Design review of a nanobody against an Actinomycetota thioredoxin

The binder covers the surface around the redox-active cysteine motif of a thioredoxin from Actinomycetota, a patch made mostly of loops and bordered by helices and a strand. All structures and binding effects here are computed, not measured, and may be mistaken.

Target sequence: MGRVAWQALAVREVTDASFQREVLEASEPVIVDFWAPWCGPCRAVEPVLAELERVHAGKVAFAKLNIDENIETASRFSVLSIPTTILFEDGRPQETVIGARPRGHYERAWARWLGAET

Starting nanobody: QVQLQESGGGLVQAGGSLRLSCAAAGRIDSRSYMGWFRQAPGKEREFVGTMNASGTSTYYADSVKGRFIISRDNAKNTVYLQMNSLKPEDTAVYYCAAFVPDPSRNLYRFYWGQGTQVTVSS

Predicted starting complex, target first:
């Protein structure tokens, strides 16, 4: 048994240095969670996104960006509050969710990319 | 609404020191995070350092660690940046930022100052 199962529950980090390659040039849509360690509402969002990543594996990728250390990207995409999640597709932002929301809110906002619900 | 005003920028020789101040007006409380960012000519804005709301810990960019010190006076709603051992590569417009909680929207909002120029000559 490998380490894959518990690593799959954590949303991977991206940085100002990796954002172009890992998000903007990705072949699949990427949802980026803009957050900071000191932000209580931000910490409530990560487990929701990790569960969505598990449920919708292979449809979109999820990542997080710590704005304390990576403000360049937050500024570039006009992130004016946290938590903010932005779905990127084909190198462009497509859908933004502002504030911490329940799982259903994210599923409705990203329904087009997560696939039709049954 | 929060307004931030930086002061203390100027021209200084390499190896010198300079202290920046950022006064906040408006709805700032003790839960707000405050920090400093900078933008050199032709470059993107970069993180310099932040202080948590309680003033008990700070985070610094590697390029300034050991040379820059952030401090805070909550009674005056002011954050400071003491810059020591300045180098020509520290030349930039320095921006104050505040990250203010908005519990009604379950988020933190960002506010930025106008910037103050620091020029370090060799």
């Amino acid at each position: 048994m490998g380490r894959v199962a518990w690593q799959a529950l954590a949303v991977r980090e991206v940085t100002d240095a990796s954002f172009q390659r890992e998000v903007l040039e990705a072949s699949e849509p990427v949802i980026v969670d803009f957050w900071a360690p000191w932000c209580g509402p931000c910490r409530a969002v990560e487990p929701v996104l990790a569960e969505l990543e598990r449920v919708h594996a292979g449809k979109v990728a999820f990542a997080k960006l710590n704005i304390d250390e990576n403000i360049e990207t937050a500024s570039r995409f006009s992130v004016l509050s946290i938590p903010t999640t932005i779905l990127f597709e084909d190198g462009r932002p497509q859908e933004t969710v502002i504030g911490a929301r329940p799982r259903g809110h994210y599923e409705r906002a990203w329904a087009r990319w997560l696939g039709a619900e049954t | 609404q929060v307004q931030l005003q930086e002061s203390g920028g100027g021209l200084v020789q390499a190896g010198g020191s300079l202290r920046l101040s950022c006064a906040a007006a408006g709805r700032i409380d003790s839960r707000s995070y405050m920090g400093w960012f900078r933008q050199a000519p032709g470059k993107e804005r970069e993180f310099v350092g932040t202080m948590n709301a309680s003033g008990t810990s700070t985070y610094y960019a590697d390029s300034v660690k050991g040379r820059f010190i952030i401090s805070r006076d909550n009674a005056k709603n002011t954050v400071y940046l003491q810059m020591n051992s300045l180098k020509p590569e520290d030349t930039a417009v320095y921006y104050c930022a505040a990250f203010v909680p908005d519990p009604s929207r379950n988020l933190y909002r960002f506010y930025w100052g106008q910037g103050t120029q620091v020029t370090v000559s060799s």

Residues are numbered sequentially along each chain, without an antibody numbering scheme. At the start, the binder's CDR3 runs across the target's Trp38, Cys39 and Pro41 and along the loop from Val79 to Ile82, making backbone hydrogen bonds to Leu80, Ile82 and Ala100. The binder's framework meets the target's Asp68, Ile71 and Glu72. Each round mutates the best design so far and is compared with it.

Round 1. With L107V, the binder is expected to bind the target worse. Leu107 in CDR3 rests against the target's Ser81 and Gly99. Valine is shorter and branches next to the backbone, which may fit poorly here, but the variant cannot be placed reliably enough to tell. The starting design stays.

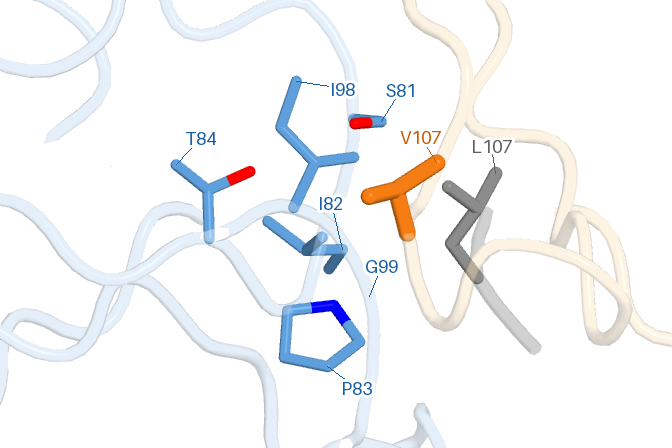
L107V laid onto the earlier design's pose near target Ser81, Ile82 and Gly99, with the old side chain gray, the new one orange and the target's residues blue. Dashes in these pictures mark polar contacts in a single prediction; some don't hold up in repeat predictions, and the text doesn't count them.

Round 2. F99L brings a predicted loss in complex formation. The binder's Phe99, in CDR3, lies against the target's Trp38 and Ile67. Leucine keeps the hydrophobic character but gives up the flat ring, which plausibly matters beside a tryptophan. Its own contacts are uncertain, and phenylalanine stays.

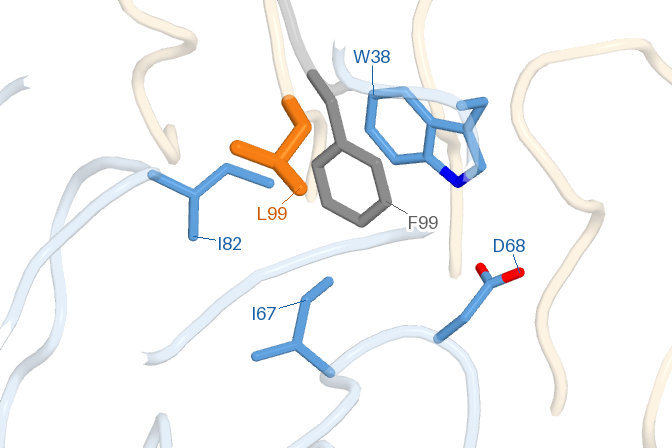
F99L with the target's Trp38, Ile67, Asp68 and Ile82.

Round 3. Between the best design so far and the F99V variant, the former is the better predicted binder. Valine has even less reach toward the target's Trp38 and Ile67, and again no dependable pose emerges. The two results at position 99 suggest that a smaller aliphatic group cannot stand in for the ring.

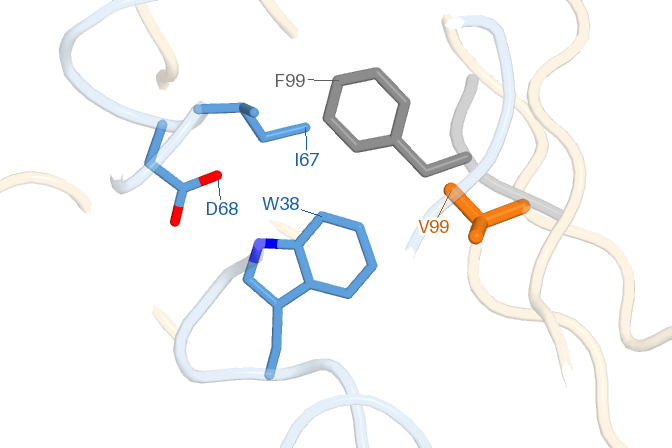
F99V with the target's Trp38, Ile67 and Asp68.

Round 4. The R105Y variant shows neither gain nor loss in predicted binding. Arg105 in CDR3 only grazes the target's Gly99, so there may be little to lose in trading its charge for a ring. Where the tyrosine sits is unresolved, and the mutation is not kept.

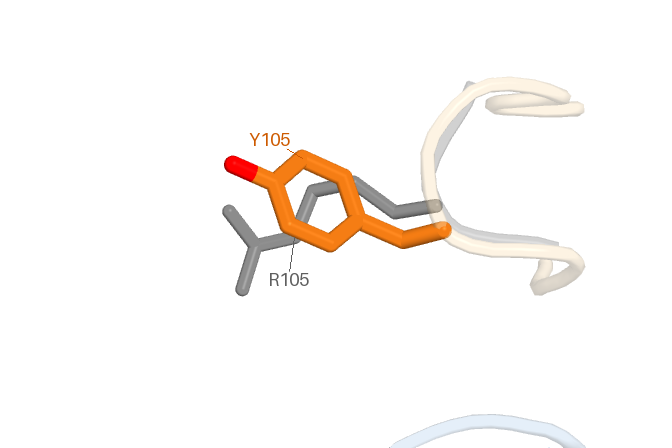
R105Y, with no target residue close enough to be drawn.

Round 5. As a result of F99T+L107F+F110I, predicted affinity decreases. All are in CDR3. Threonine removes the ring facing the target's Trp38 and Ile67, and phenylalanine adds bulk by Ser81 and Gly99. Isoleucine replaces the binder's Phe110, which covers the target's Ile67 and Val79 through Ile82. The variant's pose is uncertain, and no single mutation can be blamed.

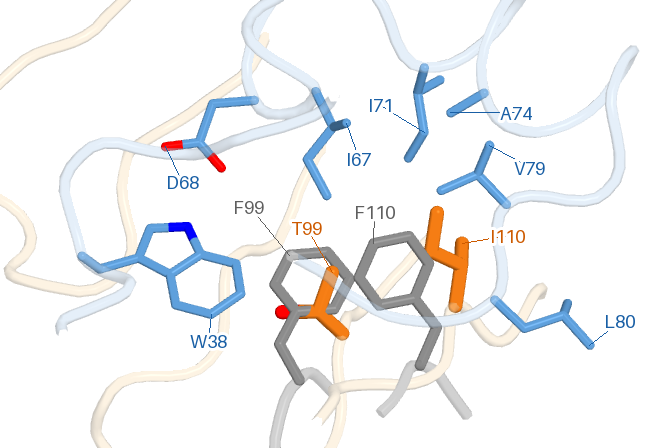
F110I and F99T with the target's Trp38, Ile67, Val79 and Leu80.

Round 6. Given Y108S, the binder is predicted to bind less well. Tyr108 in CDR3 presses on the target's Trp38, Cys39 and Pro41, while its backbone hydrogen-bonds to that of Ile82. A small polar serine probably leaves this nonpolar patch uncovered, although the model offers no trustworthy pose. The starting design stays.

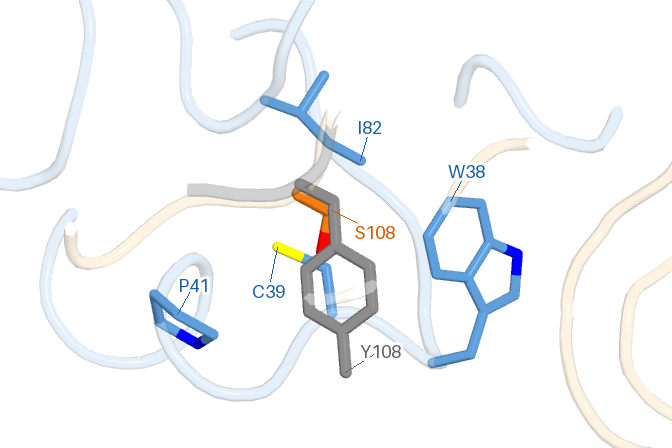
Y108S with the target's Trp38, Cys39, Pro41 and Ile82.

Round 7. Y33I+R105T+Y108P means a loss for modelled complex formation. Tyr33 in CDR1 and Tyr108 in CDR3 both contact the target's Trp38, so it loses aromatic partners in both loops, while the binder's Arg105 has little contact to give up. Proline also lacks an amide hydrogen and could disturb the backbone pairing with the target's Ile82. With combined mutations and no reliable pose, these remain conjectures.

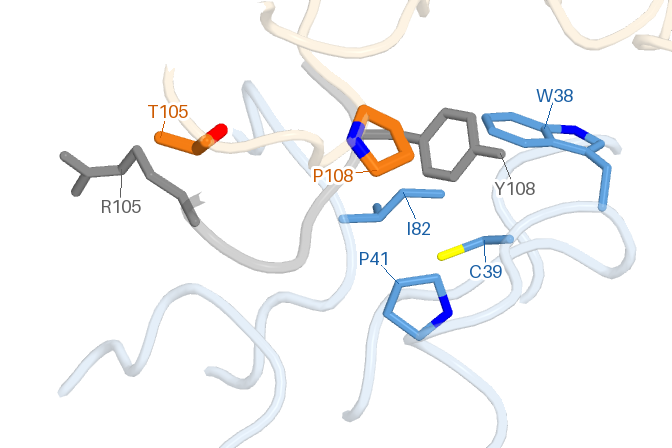
Y108P and R105T with the target's Trp38, Cys39, Pro41 and Ile82.

Round 8. Of the best design so far and the T50I variant, the variant is expected to bind better. Thr50 in CDR2 only brushes the target's Asp68, whereas Ile50 packs against Trp38. The binder's Tyr59 now meets Trp38 too. Replacing a hydroxyl with a longer hydrocarbon branch probably helps bury the indole ring. T50I is carried forward.

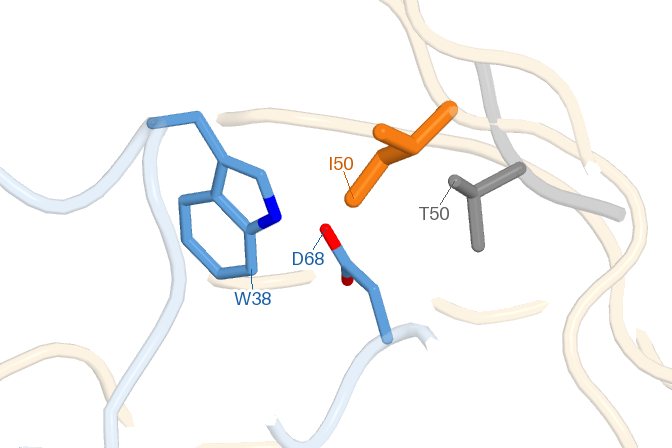
T50I with the target's Trp38 and Asp68.

Round 9. The Y59I variant is predicted to bind about as well as the best design so far. Tyr59 in CDR2 leans on the target's Trp38, while Ile59 gives that up and lightly touches Asp68. The tyrosine contact therefore seems dispensable, perhaps because other binder residues still surround Trp38. The mutation is not kept.

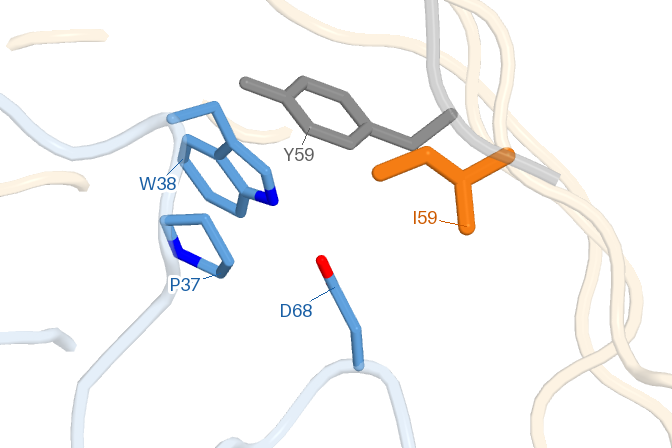
Y59I with the target's Pro37, Trp38 and Asp68.

Round 10. With Y33F, predicted affinity holds. Tyrosine and phenylalanine both lie against the target's Trp38 from this CDR1 position, which suggests that the ring does the work and the hydroxyl adds little in this design. The binder keeps Tyr33.

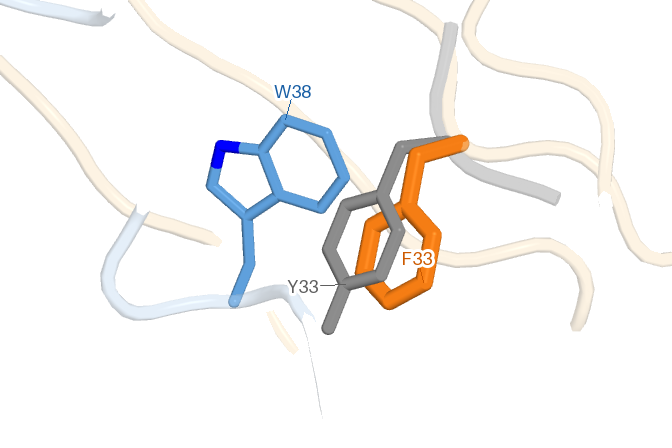
Y33F with the target's Trp38.

Round 11. If the binder is given F110M, it is expected to bind the target better. Phe110 in CDR3 spreads over the target's Ile67, Val79, Leu80, Ser81 and Ile82. Met110 confines itself to Val79 and Leu80 and keeps the backbone hydrogen bond to Leu80, while the binder's Phe99 regains its starting contact with Ile67. A slim, flexible side chain may let its neighbors settle more closely, even though it touches less itself. F110M is carried forward.

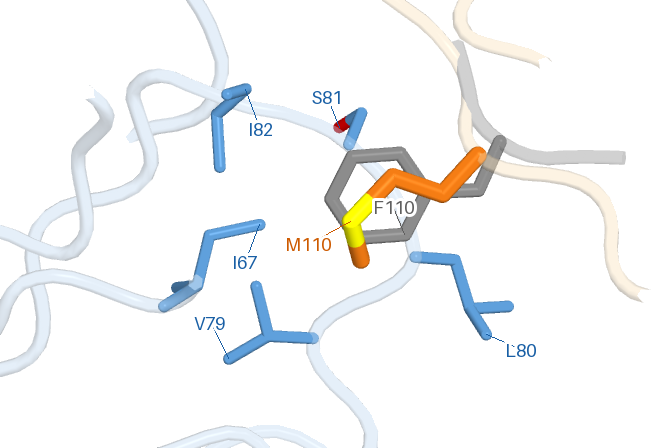
F110M with the target's Ile67, Val79, Leu80, Ser81 and Ile82.

Round 12. R105Y+L107A+Y108L brings a large predicted gain in complex formation. In CDR3, Tyr105 reaches the target's Ile98, where arginine only skimmed Gly99 and Ala100. Ala107 trades leucine's packing on the target's Ser81 and Gly99 for light contact with them and with Pro41, Ile82 and Pro83. Leu108 loses tyrosine's packing on the target's Trp38 and Pro41 but retains Cys39 and the backbone bond to Ile82. Elsewhere, the binder's Phe47, Phe99 and Arg109 gain contact with the target's Trp38, Ile82 and Leu80, respectively. Smaller side chains may let the loop sit closer, but the credit belongs to the set, since R105Y alone was neutral in the starting design and the others are untested alone. All three are carried forward.

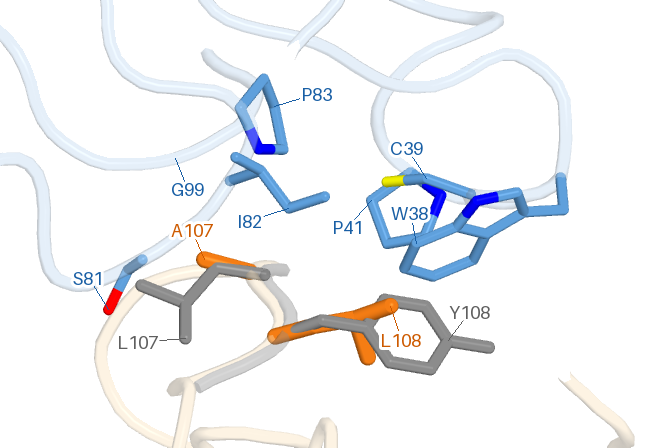
Y108L and L107A with the target's Trp38, Cys39, Pro41, Ser81, Ile82, Pro83 and Gly99.

Round 13. Between the best design so far and the R109Y variant, neither is clearly the better predicted binder. Arg109 in CDR3 lies along the target's Leu80, and Tyr109 extends the contact to Ser81. The added surface brings no evident benefit, and the positive charge appears unnecessary. The mutation is not kept.

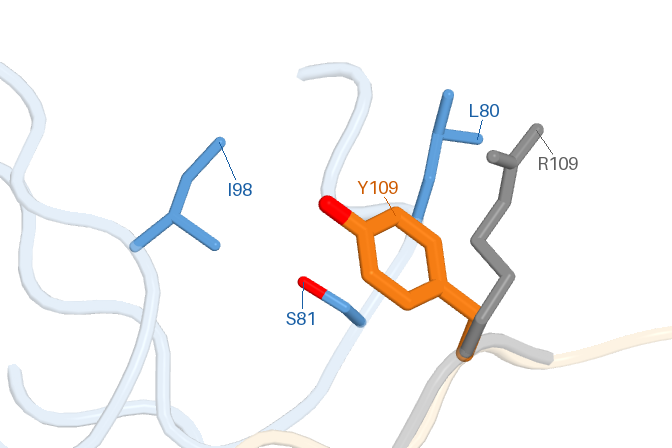
R109Y with the target's Leu80, Ser81 and Ile98.

Round 14. The S104R variant offers no predicted gain and no loss. Neither serine nor arginine at this CDR3 position makes lasting contact with the target, which probably explains why so big a change in size and charge is tolerated. The best design so far stands.

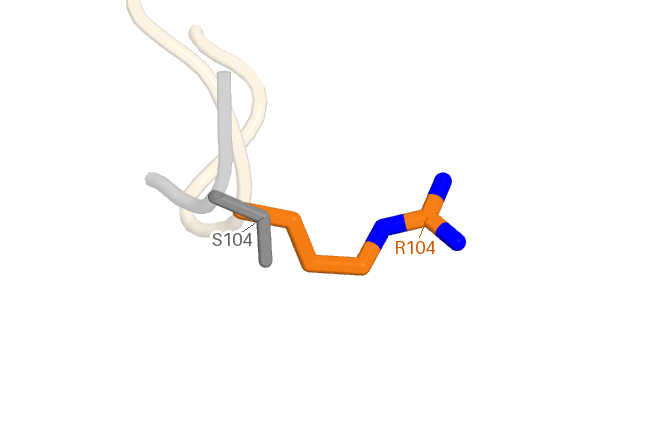
S104R, with no target residue near enough to be drawn.

Round 15. As a result of Y33G+F99Y+R109Q, predicted affinity falls sharply. In CDR1, Tyr33 packs against the target's Trp38 and by now hydrogen-bonds to its backbone, and glycine does neither. In CDR3, Tyr99 keeps Trp38 but loses the target's Ile67 and Ile82, perhaps because its hydroxyl suits those nonpolar residues poorly. Gln109 swaps packing on the target's Leu80 for a hydrogen bond to its backbone, and the binder's Met110 stops packing on Val79 and Leu80. The broad loss of hydrophobic contact is a plausible cause, though the mutations cannot be separated. None is kept.

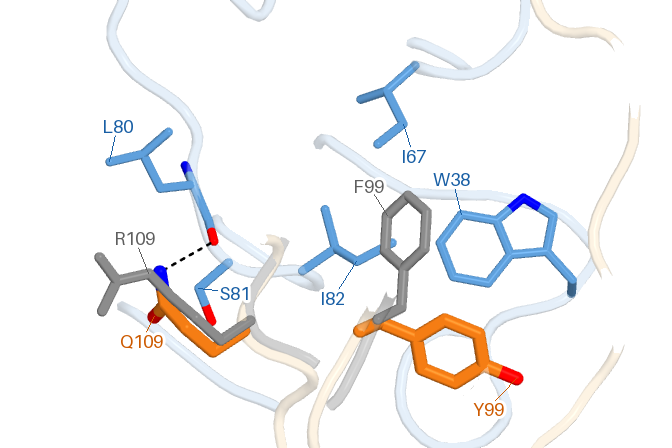
F99Y and R109Q with the target's Trp38, Ile67, Leu80, Ser81 and Ile82.

Round 16. Given Y59W+S104R+R109D, the binder is predicted to bind the target better. Trp59 in CDR2 meets the target's Trp38 as tyrosine did, but with a broader ring. In CDR3, Asp109 exchanges arginine's packing on the target's Leu80 for a hydrogen bond to Ser81. Arg104 stays clear of the target and was neutral alone, so the larger ring or the new bond is the likelier source of the gain, though neither is isolated. All three are carried forward.

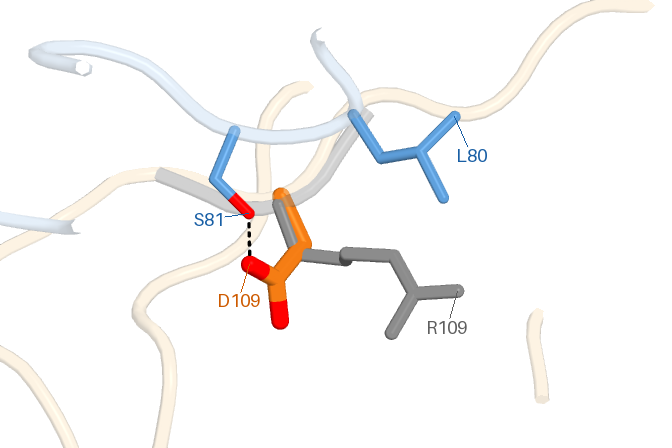
R109D with the target's Leu80 and Ser81.

The best design overall is the one from round 16, carrying T50I+Y59W+S104R+R105Y+L107A+Y108L+R109D+F110M. It is predicted to bind far better than the starting nanobody, and its interface is modelled with confidence.

Final nanobody: QVQLQESGGGLVQAGGSLRLSCAAAGRIDSRSYMGWFRQAPGKEREFVGIMNASGTSTWYADSVKGRFIISRDNAKNTVYLQMNSLKPEDTAVYYCAAFVPDPRYNALDMYWGQGTQVTVSS

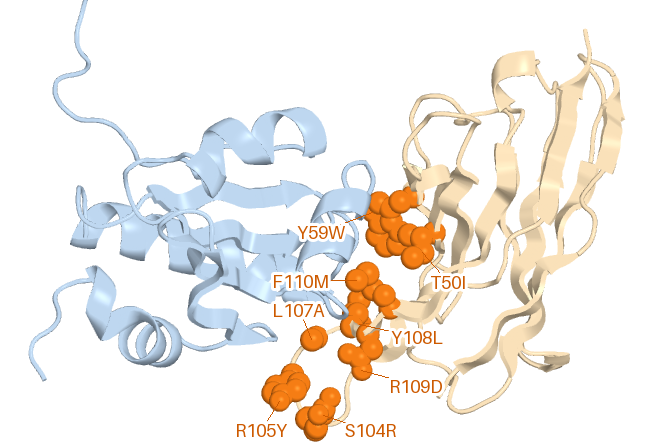
The whole final complex, with the target pale blue, the binder pale orange and the side chains that differ from the start shown as orange spheres.

The predictions favor a hydrophobic enclosure for the target's Trp38, supplied by the binder's Tyr33, Phe47, Ile50, Trp59 and Phe99. Isoleucine at 50 helps on its own. Phenylalanine is the preferred residue tried at 99, where it also reaches the target's Ile67 and Ile82. Position 33 accepts tyrosine or phenylalanine in the design tested, and 59 is tolerant.

Along CDR3, they favor modest nonpolar side chains and intact backbone hydrogen bonds, from the binder's Asn106, Leu108 and Met110 to the target's Ala100, Ile82 and Leu80, respectively. Methionine at 110 is supported alone. Alanine at 107 and leucine at 108, by the target's Cys39 and Pro41, are supported as a set with Tyr105, which ends up against the target's Ile98 and Arg101. Position 109 accepts varied chemistry, including an aspartate bonded to the target's Ser81, and 104 appears indifferent. In the framework, Arg45 and Trp112 cover the target's Ile71, while the binder's Glu44 sits near the like charges of the target's Asp16 and Glu72, an untested weak point.

The predictions argue against leucine or valine at 99, valine at 107 and serine at 108, each tested in the starting design, and against combinations that strip rings from around the target's Trp38 without other packing to replace them.